# Reshaping a nanobody interface against a DUF4919 domain protein

The target is a DUF4919 domain-containing protein from Actinomycetes, and the sequence used may be just one domain of it.

Target sequence: MSFDQSMETYALDPTPEHLEVLQRDIMALPDYDPLVQIAAVTTPLQQAGDHQGIVDALTSRMPGLFLAPGAHARLFRAYTELGDQAAADRERKFALLSMDAIRSSGTGEEEHPFRVLRVEDQYEVLAALGQHPSSQRTLSDERGDFDVHTVGEDREVWFELLWRERDRED

Starting nanobody: EVQLVESGGGLVQAGESLRLSCAASGSISNFLFIGWYRQPPGKQREGVAAIPKSGRTYYAESVKGRFAISKANAKNTVYLQMNSLRPEDTAVYYCKVNTNTAAYWGQGTQVTVSS

Modelled complex:
């Protein structure tokens, strides 16, 4: 299934099966970068009030940023400031879908980790949960590859790093 | 599905000019981002100039004032005018375009600037 097809399929019918296909298609895109730093790219532009600069910076990285909740939310806000309501509405939808995709993938517990396409997406999820991580560790074992965040006394939030599974199966 | 073909590269002396063209097989008016990238010998590919759908132009600091990006939508062609060329501009130059759902790269054109 092509990325266009899997993206439309998931957007119209967001099932776990459709999400898995879309996530694989995203990770196969040449522009996909699991280590992208959206906040570092956009914060100076936001501080300058350069909403067009934010749109230009993020769209230059598409389609590889699809399902990045932080990217879609920033595009939504920038298009809103620019008065492009059609683009803003589309990005708002994708921001909600992106967050729902991660938050529905697990509970954040070791047995049911959240599943993410990018390192930075973890922090968008933690913020949405009102969690403030104090430390983290990376773990690799027979189950997969994970980042584990300490978010309070004896509390952890687990993220499975989906791109590491792709790399291992090569 | 879009194919991009770069042309206009070659061997020139420092201080001379070249104009690169990138011809697209389809309409360029729908692309969210259009840009030129280059890969110097033994280095990673880097952004040079961009002209996204908004028409705003962007340039790497090393080429500001010397390079100019433009597009001709009716010809489905993007241009990079390179003036006052320096040996450090030697690279393979690529054009790239993005939609919401795809990115397309050309095969590249060599630019060599001798001192």
């Amino acid at each position: 299934m092509s990325f266009d097809q899997s993206m439309e399929t998931y957007a119209l019918d967001p099932t776990p099966e459709h999400l898995e296909v879309l996530q694989r298609d995203i990770m196969a895109l040449p522009d996909y970068d699991p280590l992208v730093q959206i906040a570092a790219v956009t914060t100076p532009l936001q501080q300058a009030g350069d909403h067009q600069g934010i749109v230009d910076a993020l769209t230059s990285r598409m389609p590889g940023l699809f399902l990045a909740p932080g990217a879609h939310a920033r595009l939504f806000r920038a298009y809103t400031e620019l008065g492009d309501q059609a683009a803003a509405d589309r990005e708002r939808k994708f921001a909600l879908l992106s967050m729902d995709a991660i938050r529905s993938s697990g509970t954040g517990e070791e047995e049911h980790p959240f599943r993410v396409l990018r390192v930075e997406d973890q922090y968008e999820v933690l913020a949405a949960l009102g969690q403030h991580p104090s430390s983290q560790r990376t773990l690799s074992d027979e189950r997969g590859d994970f980042d584990v965040h300490t978010v309070g006394e004896d509390r952890e939030v687990w993220f499975e790093l989906l791109w590491r599974e792709r790399d291992r199966e090569d | 599905e879009v194919q991009l073909v770069e042309s206009g590269g070659g061997l020139v002396q420092a201080g001379e000019s070249l104009r690169l063209s990138c011809a697209a097989s389809g309409s360029i008016s729908n692309f969210l981002f259009i840009g030129w990238y280059r890969q110097p010998p033994g280095k990673q590919r880097e952004g040079v100039a961009a002209i996204p759908k908004s028409g705003r132009t962007y340039y790497a600091e090393s080429v500001k004032g010397r390079f100019a990006i433009s597009k001709a939508n009716a010809k489905n062609t993007v241009y990079l005018q390179m003036n006052s060329l320096r040996p450090e501009d030697t690279a393979v130059y690529y054009c790239k375009v993005n939609t919401n759902t795809a990115a397309y790269w050309g095969q590249g054109t060599q630019v060599t600037v001798s001192s």

Residues are numbered sequentially along each chain, not by an antibody scheme. Every structure and binding effect described here is computed rather than measured.

The starting nanobody uses all three CDR loops. In CDR1, L32 and F33 rest on target T59 and S60, respectively. In CDR2, P52 and Y58 meet target D56, S54 lies against target Q52, and R56 forms a salt bridge with target D50. In CDR3, K96 pairs with target D31, N98 hydrogen-bonds to the target backbone, N100 hydrogen-bonds to target R90, and T101 touches target F3 and M7.

Each design makes replacements in the nanobody and is compared with the parent, meaning the best design so far.

## F33H and A102K

F33 in CDR1 rests on target S60, while A102 in CDR3 only grazes target P63. The variant carrying F33H and A102K is predicted to outperform the parent in binding.

H33 keeps the S60 contact, and K102 reaches target D4 to form a salt bridge. The new charge pair is a plausible source of the gain, though the two replacements are not tested separately. This design becomes the parent.

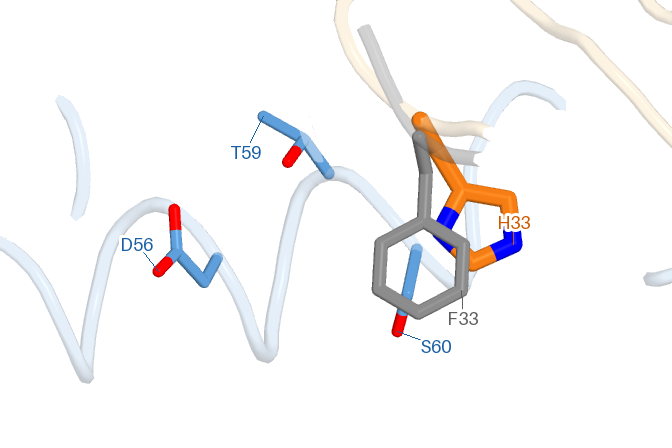
F33H beside target D56, T59 and S60, with the old side chain in gray, the new one in orange and target residues in blue. In every panel, a dashed line is a polar contact in that particular model; the text follows the consensus of the predictions, so the two can differ.

## L32M

L32 in CDR1 leans against target T59. Judged against the parent, the L32M variant's predicted hold on the target is looser.

M32 touches the same threonine, so the contacts do not explain the loss. Methionine is more flexible than leucine and may cost more to hold in place. L32 stays.

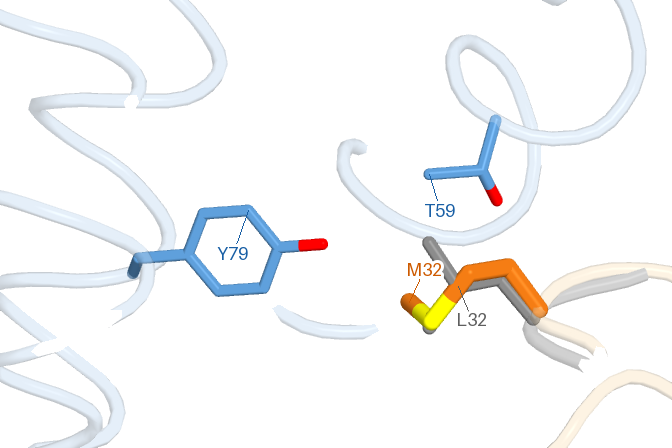
L32M with target T59 and Y79.

## P52G and N98P

P52 in CDR2 sits against target D56, and N98 in CDR3 hydrogen-bonds to the backbone of target T59 and M62. Relative to the parent, P52G with N98P seems to strongly disfavor complex formation in the model.

The variant cannot be placed reliably on the target. Proline lacks the amide that makes asparagine's hydrogen bonds, and glycine can loosen a loop, so either could be responsible. Neither is kept.

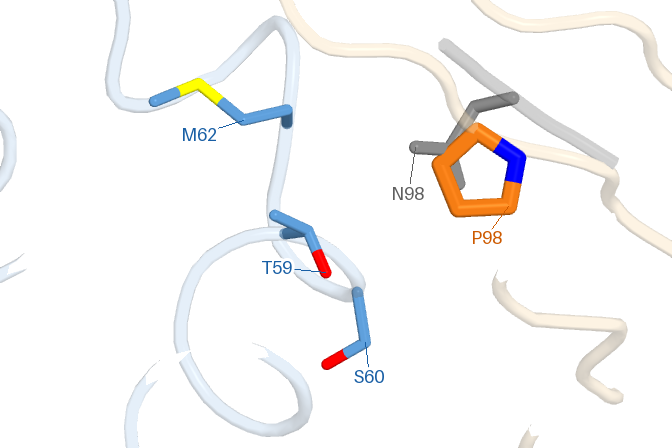
N98P with target T59, S60 and M62.

## N100I and T101I

In the current parent, CDR3's N100 only brushes the target, around M62 and R90, and T101 touches target M7. Carrying N100I and T101I, the binder is predicted to interact more strongly than the parent does.

I100 nestles against target M62, E91 and F94, while I101 contacts target M7, F66 and F94. Binder R56 also gains a contact with target Q52. The methionines and phenylalanines form a hydrophobic patch, which two isoleucines probably bury better than two polar residues. Both carry forward in the new parent.

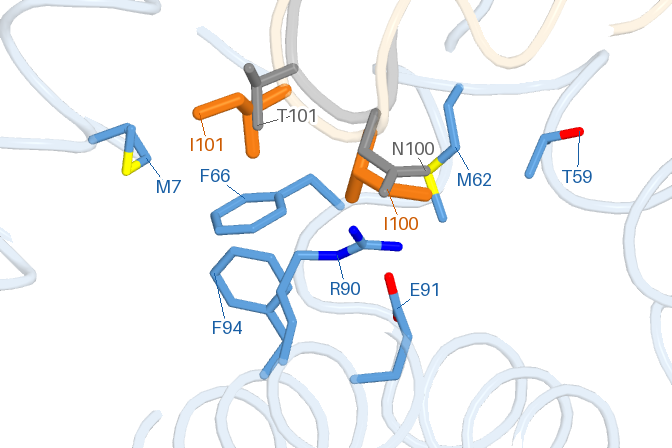
N100I and T101I with target M7, T59, M62, F66, R90, E91 and F94.

## K96H

K96 in CDR3 forms a salt bridge with target D31 and a hydrogen bond to the backbone of target M62. There is reason to expect that K96H makes binding much weaker.

H96 scarcely reaches either partner, and binder I101 loses target F94. Histidine is shorter than lysine and mostly uncharged at neutral pH, so it probably cannot supply the reach or charge this site needs. K96 remains.

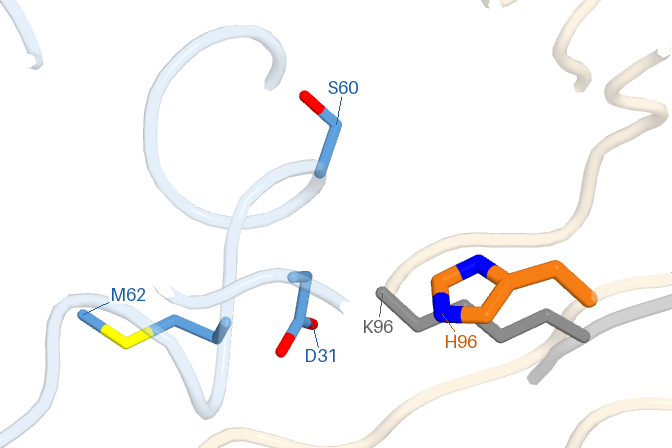
K96H with target D31, S60 and M62.

## R56K

R56 in CDR2 pairs with target D50 and lies against target Q52. In the calculations, R56K appears to compromise binding severely.

No dependable binding arrangement emerges, although the positive charge is preserved. Arginine's longer reach and flat, multi-donor guanidinium group may matter here, but the variant offers no contacts to confirm that. The parent keeps R56.

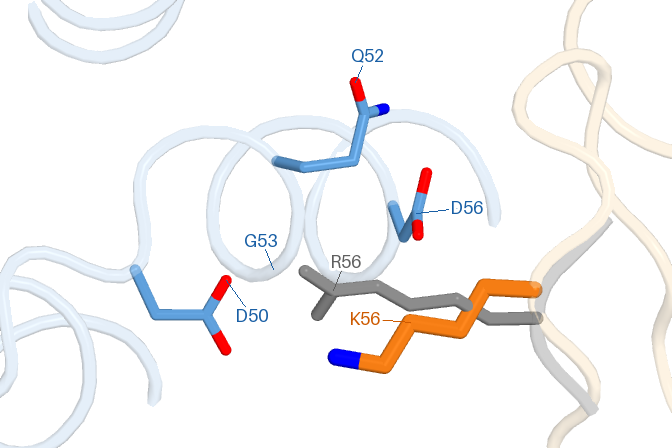
R56K with target D50, Q52, G53 and D56.

## S54I and K102G

S54 in CDR2 touches target Q52 and hydrogen-bonds to target D56, while K102 holds its salt bridge with target D4. The S54I and K102G variant is predicted to underperform the parent by a wide margin.

Its position on the target is uncertain. Isoleucine removes a hydroxyl and adds bulk in polar surroundings, while glycine removes a charge, and the two effects cannot be separated. Both replacements are dropped.

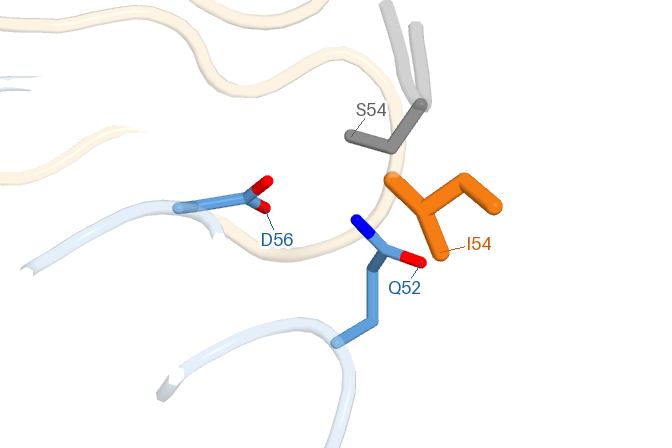
S54I with target Q52 and D56.

## I101T and K102A

I101 contacts target M7, F66 and F94, and K102 pairs with target D4. With I101T and K102A restoring the starting residues, the modelled hold on the target is far looser than the parent's.

T101 retains only M7, and A102 merely skims target P63. Binder K96 also loses its backbone hydrogen bond, and binder R56 leaves target Q52. Giving up hydrophobic burial and a salt bridge together likely accounts for the drop. The parent is unchanged.

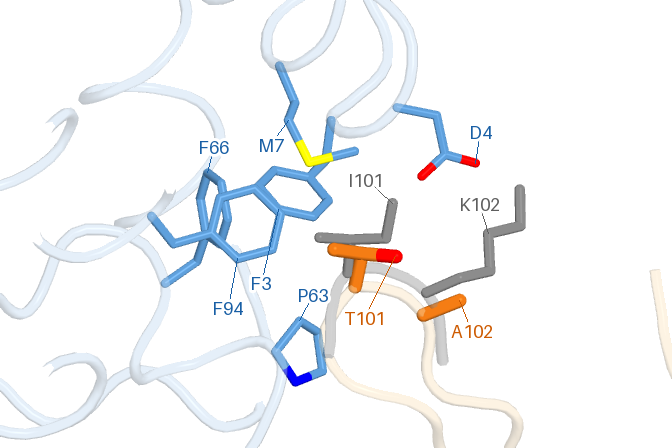
I101T and K102A with target F3, D4, M7, P63, F66 and F94.

## H33F and K102A

H33 rests on target S60, and K102 bridges to target D4. Relative to the parent, H33F with K102A is predicted to disfavor complex formation.

F33 touches both T59 and S60 on the target, but A102 cannot reach D4. Undoing the first pair of replacements suggests that the pair still helps alongside the isoleucines, perhaps through the salt bridge. H33 and K102 stay.

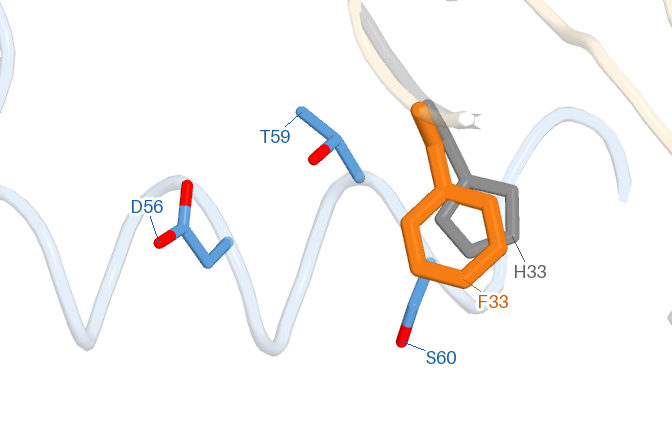
H33F with target D56, T59 and S60.

## L32R and I101F

L32 contacts target T59, and I101 sits among target M7, F66 and F94. Carrying L32R and I101F, the binder forms a much weaker predicted interaction than the parent.

The model finds no convincing fit. Arginine puts a long, charged chain in place of a compact nonpolar one, and phenylalanine may be too large for its site. Either could be the cause, and both are discarded.

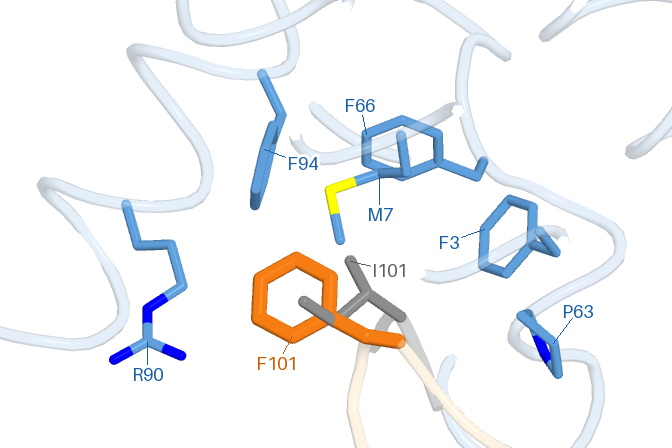
I101F with target F3, M7, P63, F66, R90 and F94.

## I101E

Here I101, with its contacts to target M7, F66 and F94, is replaced alone. I101E is expected to make binding much weaker.

E101 keeps M7 but loses both aromatic rings, and binder R56 loses target Q52. Burying a carboxylate among nonpolar side chains is costly, which supports the idea that this position needs a hydrophobic residue. I101 is retained.

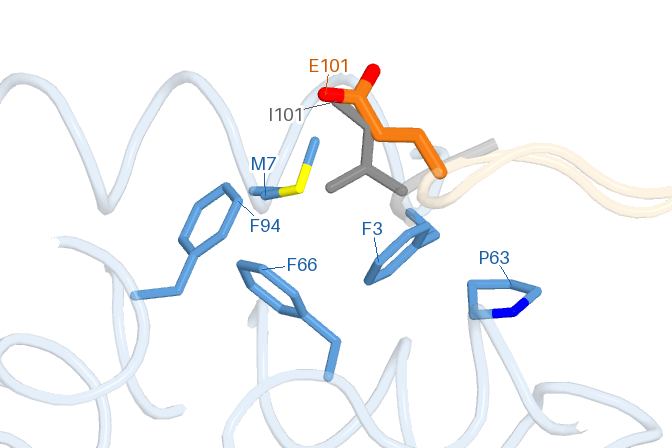
I101E with target F3, M7, P63, F66 and F94.

## I100N and K102A

I100 lies against target M62, E91 and F94, and K102 pairs with target D4. By the computed comparison, I100N with K102A appears to compromise binding heavily.

N100 and A102 make only glancing contact. Binder I101 loses target F66 and F94, and binder K96 loses its backbone hydrogen bond. These CDR3 residues seem to help seat one another, although the share of each replacement is unknown. The parent stands.

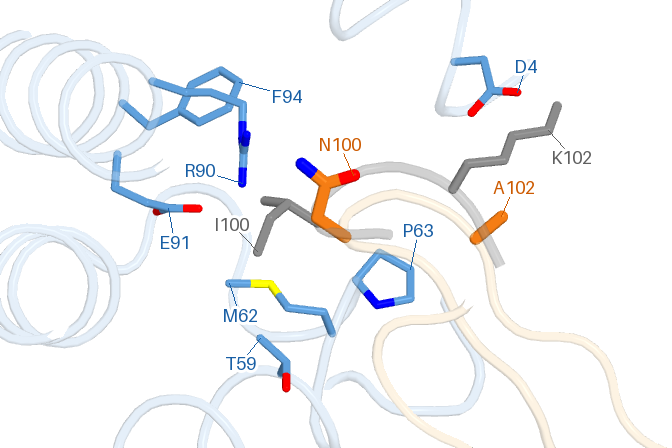
I100N and K102A with target D4, T59, M62, P63, R90, E91 and F94.

## I100F

I100, next to target M62, E91 and F94, is now replaced on its own. The I100F variant's predicted binding falls far below the parent's.

F100 keeps those partners and adds target F66 and H72, but binder I101 loses F66 and F94. The larger ring probably displaces its neighbor from the patch, so extra contacts at one position can come at the loop's expense. I100 stays.

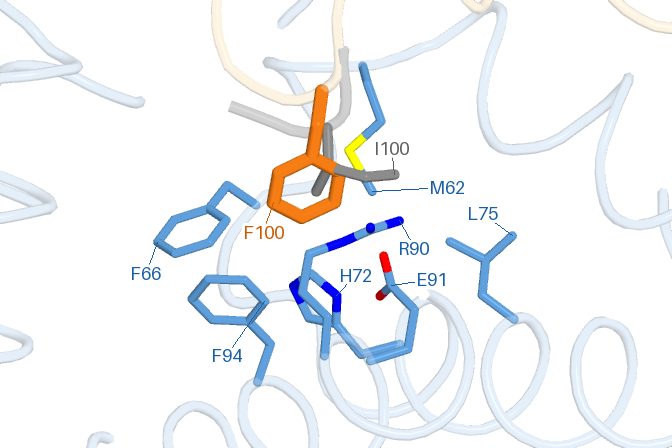
I100F with target M62, F66, H72, L75, R90, E91 and F94.

## H33L

H33 in CDR1 lies on target S60. Judged against the parent, the H33L variant's computed hold is firmer.

L33 touches target D56 as well as S60. Binder N98 gains packing against target T59, and binder I100 against target R90, while binder S54 and R56 lose target Q52 and S54 loses its hydrogen bond. Leucine may fit this surface better than a flat ring, letting the nanobody settle differently. This design becomes the parent.

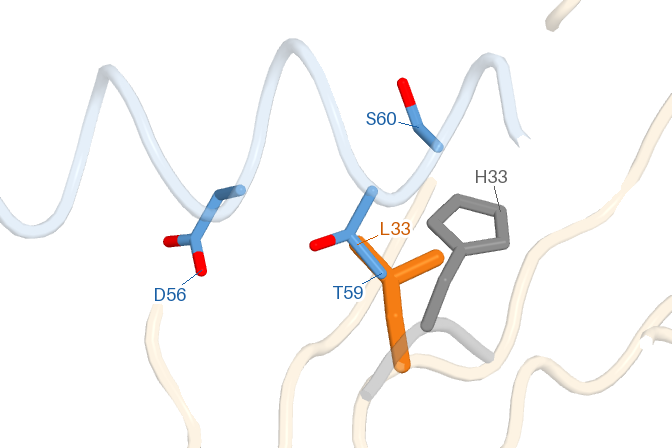
H33L with target D56, T59 and S60.

## P52A

P52 in CDR2 rests against target D56. Relative to the parent, P52A seems to favor complex formation in the prediction.

A52 hardly touches D56, and binder L33 shifts from target D56 to T59. These contacts do not clearly explain the gain, though removing the proline ring may let the loops relax. The replacement is kept.

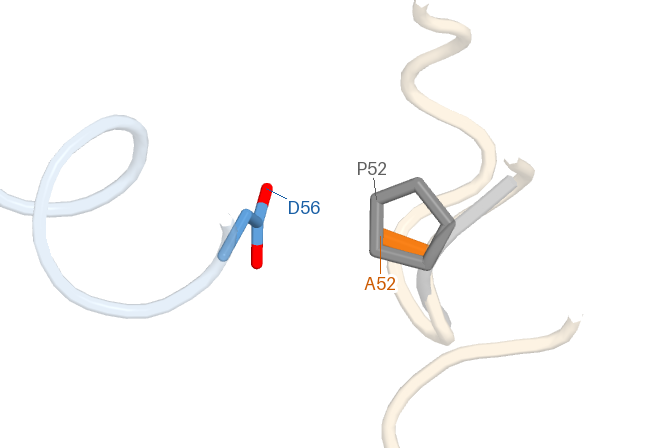
P52A with target D56.

## The best design

The P52A design is the best overall. It differs from the start by F33L, P52A, N100I, T101I and A102K, and its predicted binding is far better, with a confidently modelled interface.

Final nanobody: EVQLVESGGGLVQAGESLRLSCAASGSISNFLLIGWYRQPPGKQREGVAAIAKSGRTYYAESVKGRFAISKANAKNTVYLQMNSLRPEDTAVYYCKVNTIIKAYWGQGTQVTVSS

Some contacts differ in this final model. Binder I100 rests mainly on target R90, and binder K102 pairs with target E8 while lying against D4 and M7. In the nanobody framework, Y37 hydrogen-bonds to the backbone of target S60, and W105 touches target P30.

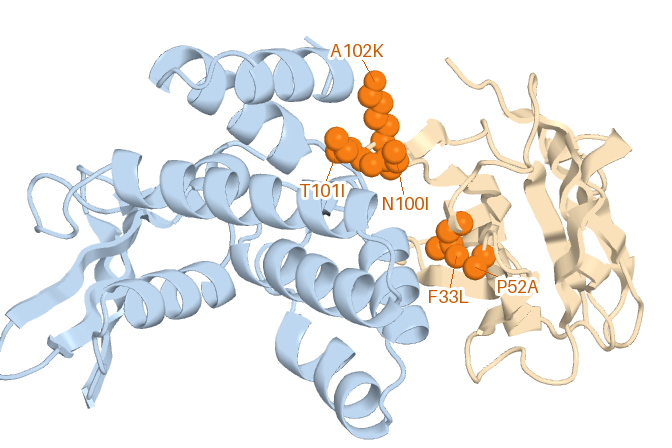
The final complex, with the target in pale blue, the binder in pale orange and side chains that differ from the start as orange spheres.

## What this target wants from a binder

The predictions favor medium-sized aliphatic residues at binder positions 100 and 101, facing the target patch around F3, M7, F66 and F94 and the adjacent R90. Isoleucine suits both. Avoid phenylalanine at 100 and glutamate at 101.

They also favor positive charges opposite the target's acidic residues: binder K96 at D31, R56 at D50, and K102 near D4 and E8. Side-chain shape seems to count, since histidine at 96 and lysine at 56 both fare much worse. Every design that removes K102 loses ground too, though each carries a second replacement.

Along target D56 to M62, the models prefer leucine at binder positions 32 and 33 and alanine over proline at 52. Binder Y58 and N98 supply hydrogen bonds there that seem worth preserving, although neither is tested alone.